User: What chemical problem does a binder face on the DUF7683 domain-containing protein from Mycobacteriaceae?

The target sequence is MLSWWLQGFDRTTERLVQETHLPRLTVAAIRAILNVDDDIPVEPFDFDIPNLDAVRALAAYADEPAAIDETLIYQLGCYEAS

The starting antibody Fv is VH: QVQLQESGPGLVKPSETLSLTCTVSGGSITDVRYWWGWIRQPPGKGLEWIGSIYYSGSTSYNPSLKSRVTISVDTSKNQFSLKMNSMTAADTAVYYCARERRRESASLRRIVSARLEYWGQGTLVTVSS VL: QSALTQPPSVSGAPGQRVAISCTGSSANIGAGNNVHWYQQLPRTAPKLLIYGNSNRPSGVPDRFSGSQSGTSASLVITGLQPEDEADYFCQSYDNSLNAAVFGTGTKVTVL

Here is the predicted structure of the unmutated complex.
Amino acid sequence: MLSWWLQGFDRTTERLVQETHLPRLTVAAIRAILNVDDDIPVEPFDFDIPNLDAVRALAAYADEPAAIDETLIYQLGCYEAS
Amino acid sequence: QVQLQESGPGLVKPSETLSLTCTVSGGSITDVRYWWGWIRQPPGKGLEWIGSIYYSGSTSYNPSLKSRVTISVDTSKNQFSLKMNSMTAADTAVYYCARERRRESASLRRIVSARLEYWGQGTLVTVSS
Amino acid sequence: QSALTQPPSVSGAPGQRVAISCTGSSANIGAGNNVHWYQQLPRTAPKLLIYGNSNRPSGVPDRFSGSQSGTSASLVITGLQPEDEADYFCQSYDNSLNAAVFGTGTKVTVL
């Protein structure tokens, strides 16, 4: 089963340090928030998220309020659910 | 775990067309998260990316090879294939297939990474008359 | 096609540290594009060793580490082991070619 994850990376080490499941996120919401054209598939890419407003918009699709760490760099990716 | 296996002829005559197939097992070629790539390595030399395909049929090719290369997918057999025209001795190499994950910058709107996660064992193709 | 440049060989005794450089350009590593590293043991397929500059896949020992700065990247092996004797390739994405590009390869010899 496929699932969407908000992933936070340390700016200095570039290591993954935070993951948040986004079970309610839809492809339509991704396209609107990240401004992805309709002819580009979203699932095969990890997306760099361009700003904190976009991070917050995506985080609203988590089941519980996610803590946004403004010191991290965020990506959105589609992965297999555990 | 996904596994990849190359198959095809080990010997090709000059000017003829190479046809190779990669069979995917332990996973599905229609998995929407992945691209599927071909890479080659001349004996004793480095690696060269040939091209990649998404299961919908979208392709991405190395511009140095694009004029002679076609990559295709057969979802019913869980396979993807490489066709390379006009083979010469310079095309003698081990050919690998691999599962590929891409990264895109939303702000720059371009691909910024393509990593090759799992590789087949490779198949040697010799071009000789 | 342009390759990323690596030294042809490096060597070290068991337990020592070796470093492998990977030099690119403003069209690839210098554009902020990720660097991946592959290990190729003798007569085997390459295996992903480091991805996204510094991340290790499951099963890769922590004695392998990667970094990136400017137009270059580096793979460091600490505590060198005999089984680390292999060829190592860096890889990035080139914006001008719109293609994956590999480094020239480095043979690591364990003395």

Expert: The site mixes acidic and hydrophobic side chains around an exposed strand, so a binder must accommodate charge, cover nonpolar surface and satisfy backbone hydrogen bonds. All structures and outcomes here are computed, and experiments might disagree.

Binder residues carry H: or L: for the heavy or light chain, target residues have no prefix, and numbering is sequential along each chain. Initially, the CDR-H3 loop pairs with the backbone of Asp46 and Asp48, while its arginines form salt bridges with their side chains.

User: What does H:Arg33→Lys + H:Arg102→Ser + H:Glu104→Tyr do?

Expert: Predicted affinity increases, making this mutant the current lead. In CDR-H1, H:Arg33 lies against Leu2, Cys78, Tyr79 and Glu80. Lysine keeps Cys78 and adds a salt bridge to Asp46 and a hydrogen bond to the Phe45 backbone. Both CDR-H3 swaps preserve the backbone pairing, and H:Tyr104 reaches Ile40 as well as Phe45 and Phe47.

Nearby, H:Trp35 gains contact with Phe45 and H:Ala106 with Pro50, while H:Arg101 lets go of Glu43 and Phe45. No single swap can take the credit.

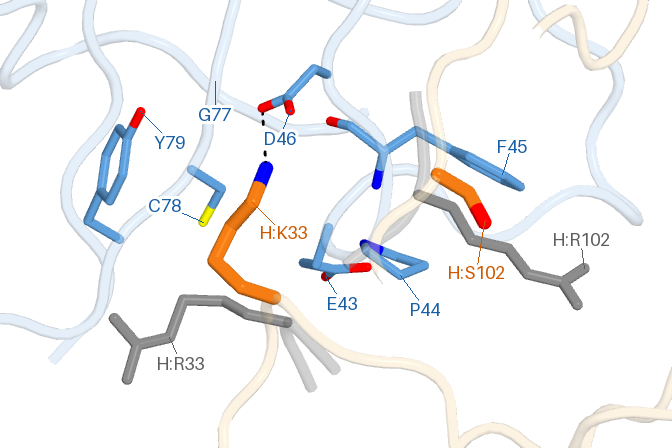
H:Arg33→Lys and H:Arg102→Ser are shown with old side chains gray, new ones orange and target residues, including Phe45, Asp46 and Cys78, blue. These views use one predicted model apiece and draw its polar contacts as dashes; the text goes by what most predictions agree on, which may be fewer bonds.

User: How does H:Arg103→Leu compare with that lead?

Expert: It is predicted to be neutral, so arginine stays. Leucine trades the Asp48 salt bridge for packing against Asp46, Phe47, Asp48 and Gln75, and H:Lys33 loses its bridge to Asp46. The added packing may roughly offset the lost charge pairing.

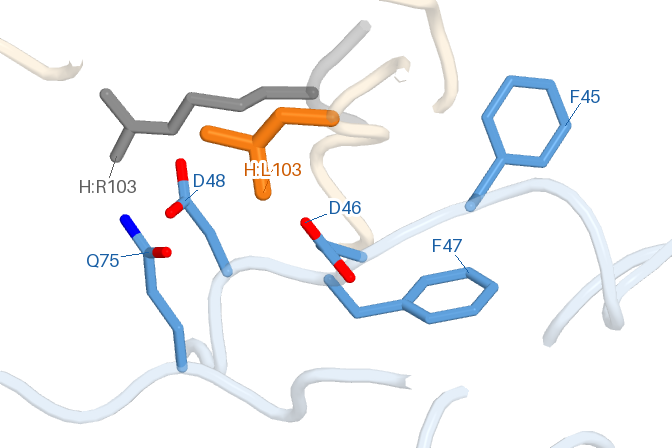
H:Arg103→Leu is shown beside Asp46, Phe47, Asp48 and Gln75.

User: And H:Ile111→Leu, farther along CDR-H3?

Expert: Predicted binding is weaker, and the swap is dropped. Both isomers touch Phe45, but the H:Lys33 bridge to Asp46 disappears and L:Arg56 comes near the similarly charged Arg15. Moving the side chain's branch point may shift how the antibody sits.

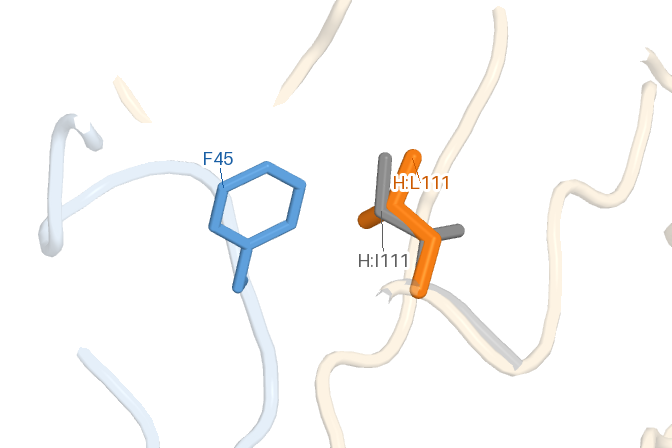
H:Ile111→Leu appears with Phe45.

User: What about H:Tyr104→His?

Expert: This mutant is expected to be a much weaker binder. Tyrosine covers Ile40, Phe45 and Phe47, a patch that a smaller, more polar ring may suit poorly. The mutant cannot be placed reliably on the target, so its contacts are unknown.

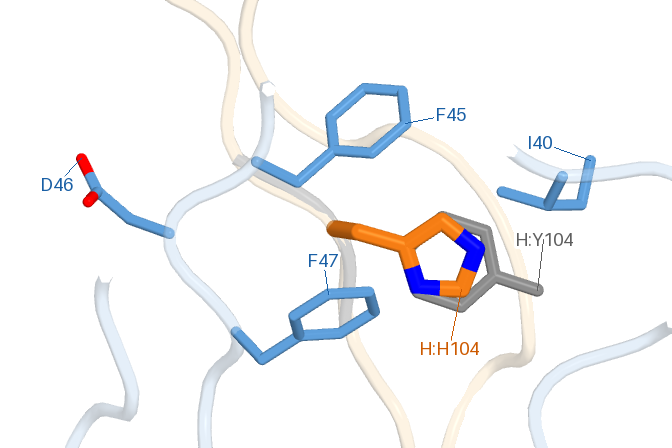
H:Tyr104→His is drawn with Ile40, Phe45 and Phe47.

User: What happens next door with H:Ser105→Ile?

Expert: Predicted affinity decreases sharply. Serine only grazes Asp48, and the mutant has no dependable modelled arrangement, so contacts do not explain the loss. A bulky, branched residue might disturb the loop's shape.

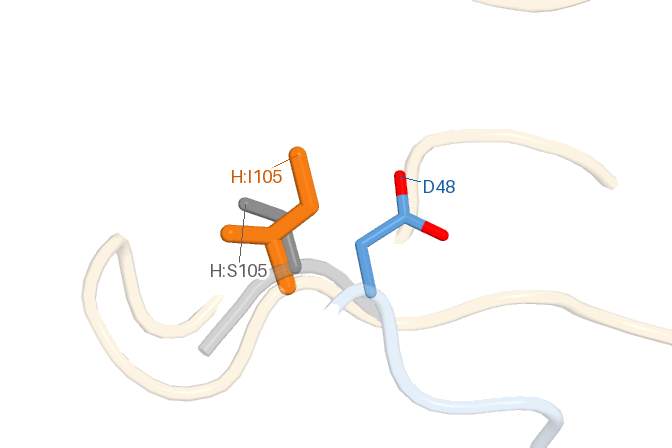
H:Ser105→Ile appears with Asp48.

User: How does H:Arg103→Tyr + H:Tyr104→Leu + H:Ser105→Ile fare?

Expert: The combination is predicted to be strongly deleterious. It removes the arginine that pairs with Asp48 and the ring covering the hydrophobic patch, and no trustworthy complex emerges. H:Ser105→Ile could account for the loss alone, leaving the other swaps hard to judge.

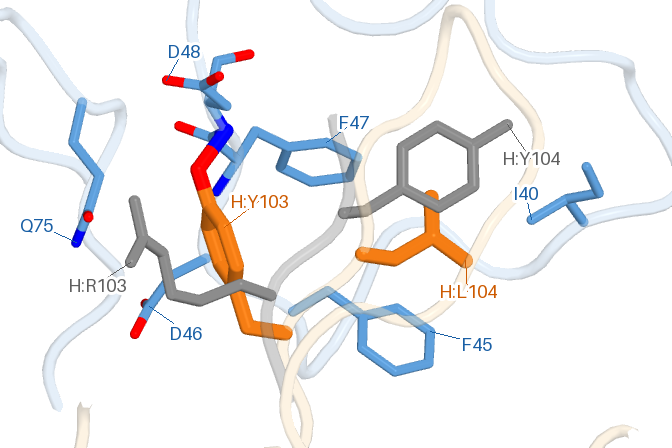
H:Arg103→Tyr and H:Tyr104→Leu are shown with Ile40, Phe45, Phe47 and Asp48.

User: And H:Tyr54→Ser + H:Arg101→Gln + H:Tyr104→His?

Expert: Predicted binding is far weaker. In the current lead, H:Tyr54 in CDR-H2 rests on Pro41 and Pro44, while H:Arg101 pairs with Asp46 and hydrogen-bonds to Tyr79. The mutant's placement is uncertain, and since the histidine swap is damaging by itself, the cost of the other two is unclear.

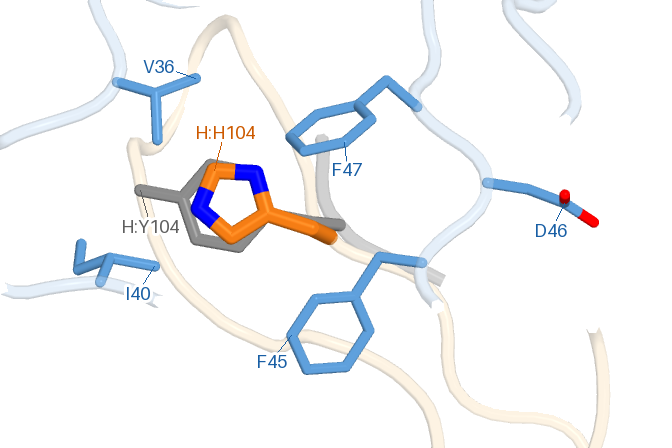
H:Tyr104→His is drawn with Val36, Ile40, Phe45 and Phe47.

User: What does H:Trp35→Phe do in CDR-H1?

Expert: It is predicted to be beneficial and joins the current lead. Either ring sits against Pro41, Pro44 and Phe45. The smaller one may fit this nonpolar surface more comfortably, though the unchanged contacts cannot establish that.

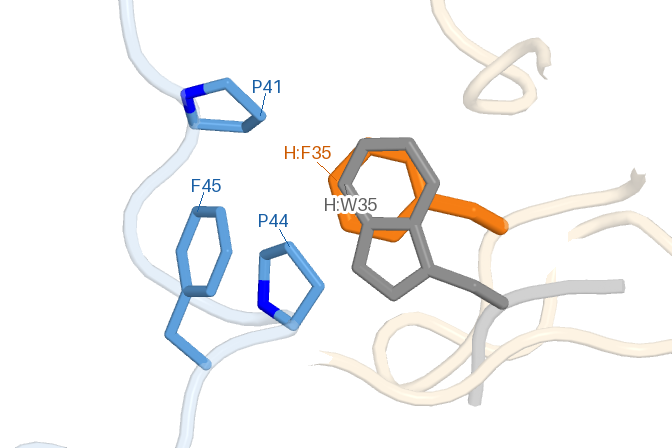
H:Trp35→Phe is shown beside Pro41, Pro44 and Phe45.

User: How about H:Tyr104→Arg?

Expert: Predicted affinity is about unchanged, and tyrosine stays. Arginine keeps the packing on Ile40, Phe45 and Phe47 and the backbone bonds to Asp46 and Asp48. Its long side chain may supply coverage that histidine cannot, suggesting that an aromatic ring is neither necessary nor sufficient.

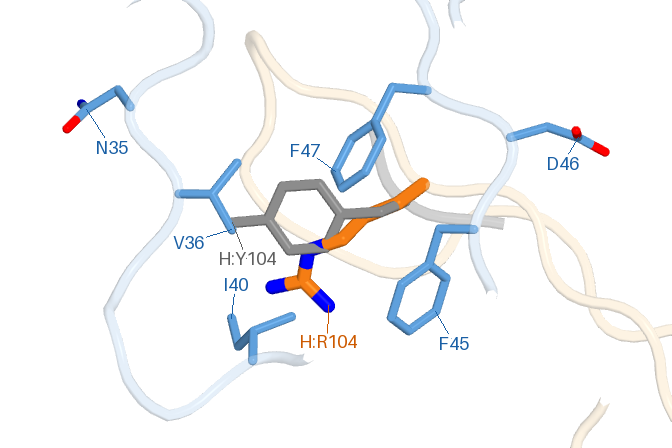
H:Tyr104→Arg appears with Ile40, Phe45 and Phe47.

User: What follows from H:Ile111→Phe?

Expert: The mutant is expected to be a far weaker binder. Phenylalanine meets Phe45 as isoleucine does, so the contacts offer no explanation. Together with the leucine result, this suggests that shape matters here beyond hydrophobicity.

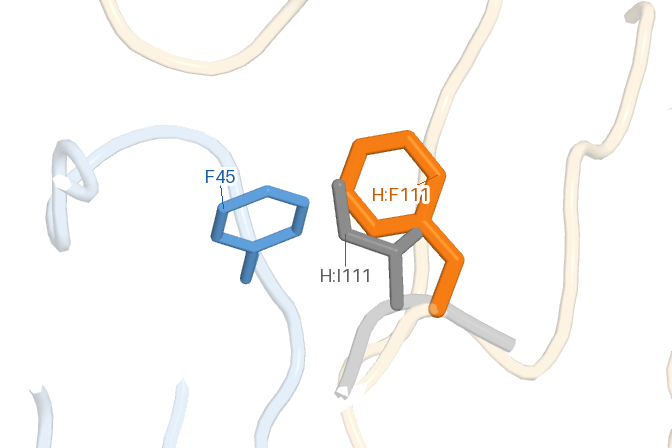
H:Ile111→Phe is drawn beside Phe45.

User: What about H:Val32→Ala + H:Arg101→Tyr + H:Ala106→Val?

Expert: Predicted affinity decreases greatly. H:Ala32 still touches Leu2 and Glu43, but H:Tyr101 replaces the Asp46 salt bridge with a hydrogen bond and packing. H:Val106 keeps Leu34 and Pro50 and adds Phe47, yet loses the backbone bond to Asp48, while H:Ser107 leaves Pro50. Both the lost charge and the frayed strand pairing may contribute.

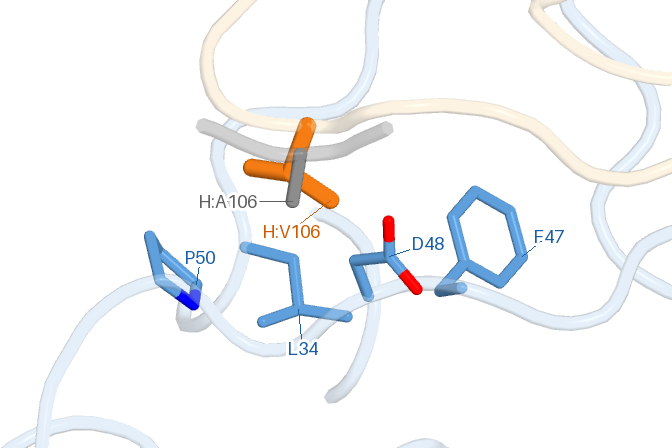
H:Ala106→Val is shown with Leu34, Phe47, Asp48 and Pro50.

User: And H:Arg101→Tyr alone?

Expert: Predicted binding is weaker, so the lead stands. A neutral hydrogen bond to Asp46 probably cannot replace the salt bridge, and H:Lys33 also loses its packing against Cys78. The drop is smaller than the triple mutant's, suggesting that at least one of the other swaps adds harm there.

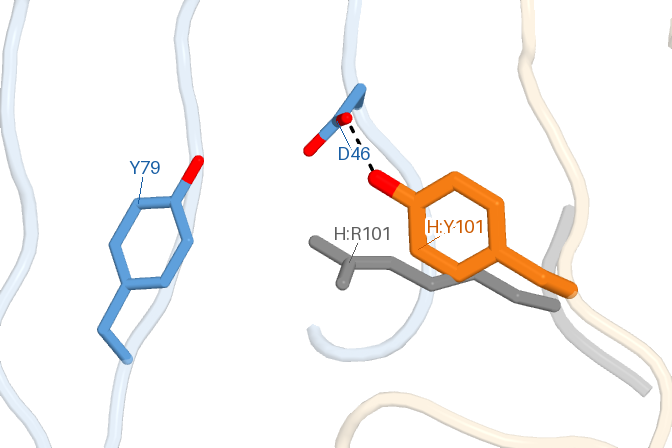
H:Arg101→Tyr appears beside Asp46 and Tyr79.

User: What does H:Ser107→Ala change?

Expert: This mutant is expected to be a stronger binder and becomes the current lead. Both residues rest on Pro50, so no new contact accounts for the gain. Removing the hydroxyl may suit proline's nonpolar ring.

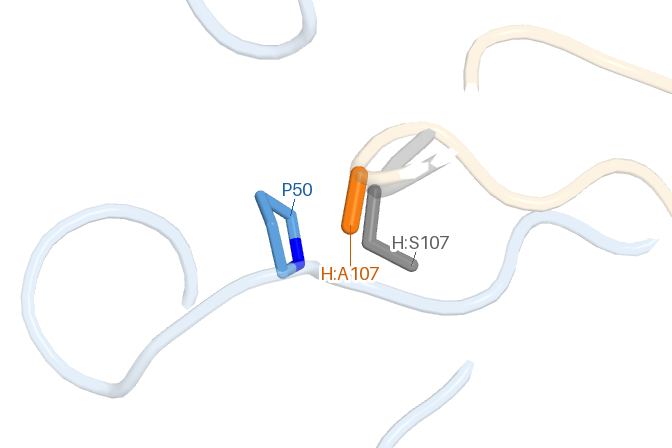
H:Ser107→Ala is drawn with Pro50.

User: How does H:Lys33→Gly + H:Ser105→Gln + H:Ile111→Met compare?

Expert: It is predicted to be highly deleterious. Glycine gives up lysine's Asp46 salt bridge, its hydrogen bond to the Cys78 backbone and its packing on Cys78 and Tyr79, and merely brushes Leu2, Glu43 and Pro44. H:Gln105 still skims Asp48, and H:Met111 still meets Phe45. H:Arg101 gains contacts from Glu43 to Phe45, while H:Arg109 loses packing on Asn35. Losing lysine is a plausible cause, but the other two positions are also sensitive.

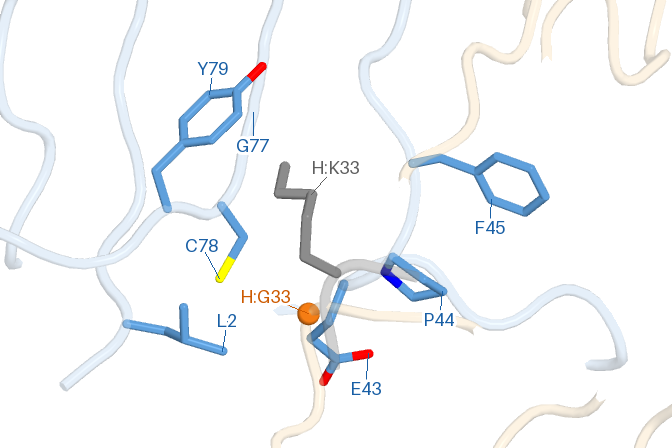
H:Lys33→Gly is shown with Leu2, Glu43, Pro44, Cys78 and Tyr79.

User: What about H:Asp31→Glu in CDR-H1?

Expert: Predicted binding is stronger, and the swap enters the current lead. Aspartate sits close to the negative charge of Glu80, whereas glutamate makes only glancing contact, so its extra length may ease repulsion. H:Val32 also shifts its packing from Glu43 to Glu80.

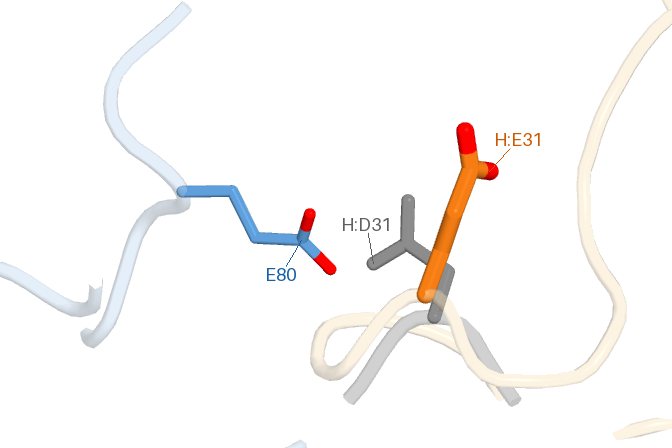
H:Asp31→Glu appears beside Glu80.

User: And H:Ser105→Thr?

Expert: Predicted affinity decreases steeply, so serine stays. Threonine gains a hydrogen bond to Asp48, which serine hardly reaches, but H:Lys33 loses its bond to the Cys78 backbone. As with isoleucine, added bulk near the backbone may strain the loop, outweighing the new bond.

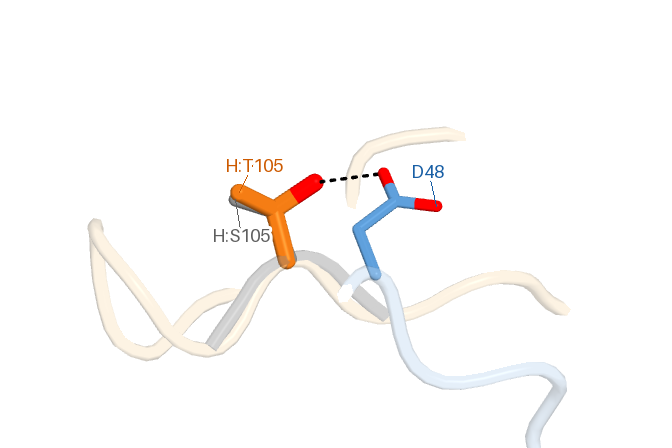
H:Ser105→Thr is drawn with Asp48.

User: Which design comes out best overall?

Expert: It carries H:Asp31→Glu + H:Arg33→Lys + H:Trp35→Phe + H:Arg102→Ser + H:Glu104→Tyr + H:Ser107→Ala. It is expected to be a much stronger binder than the starting antibody, and its interface is modelled with confidence.

Its sequence is VH: QVQLQESGPGLVKPSETLSLTCTVSGGSITEVKYFWGWIRQPPGKGLEWIGSIYYSGSTSYNPSLKSRVTISVDTSKNQFSLKMNSMTAADTAVYYCARERSRYSAALRRIVSARLEYWGQGTLVTVSS VL: QSALTQPPSVSGAPGQRVAISCTGSSANIGAGNNVHWYQQLPRTAPKLLIYGNSNRPSGVPDRFSGSQSGTSASLVITGLQPEDEADYFCQSYDNSLNAAVFGTGTKVTVL

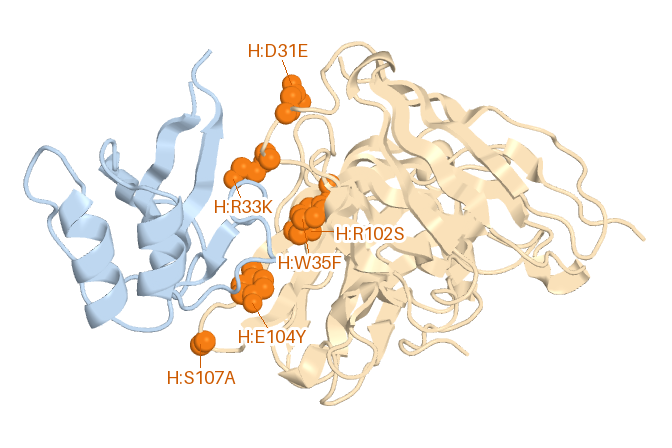
The whole final complex shows the target in pale blue, the binder in pale orange and the side chains that differ from the start as orange spheres.

User: What does this target want from a binder?

Expert: The predictions favor a CDR-H3 that pairs its backbone with Asp46 and Asp48 through H:Ser102, H:Tyr104 and H:Ala106. Positive side chains surround that pairing: H:Lys33 and H:Arg101 meet Asp46, H:Arg109 meets Asp37, and H:Arg103 meets Asp48, although leucine does about as well there.

On the nonpolar surface around Phe45, they favor phenylalanine at H:35, isoleucine at H:111 and a long side chain such as tyrosine or arginine at H:104, with H:Tyr54 covering Pro41 and Pro44. Alanine at H:107 suits Pro50, and glutamate at H:31 is preferred to aspartate near Glu80.

They argue against enlarging H:Ser105, placing histidine at H:104, exchanging the charge at H:101 for tyrosine, or reshaping H:Ile111. Even a conservative swap that keeps or adds a contact can lower predicted affinity.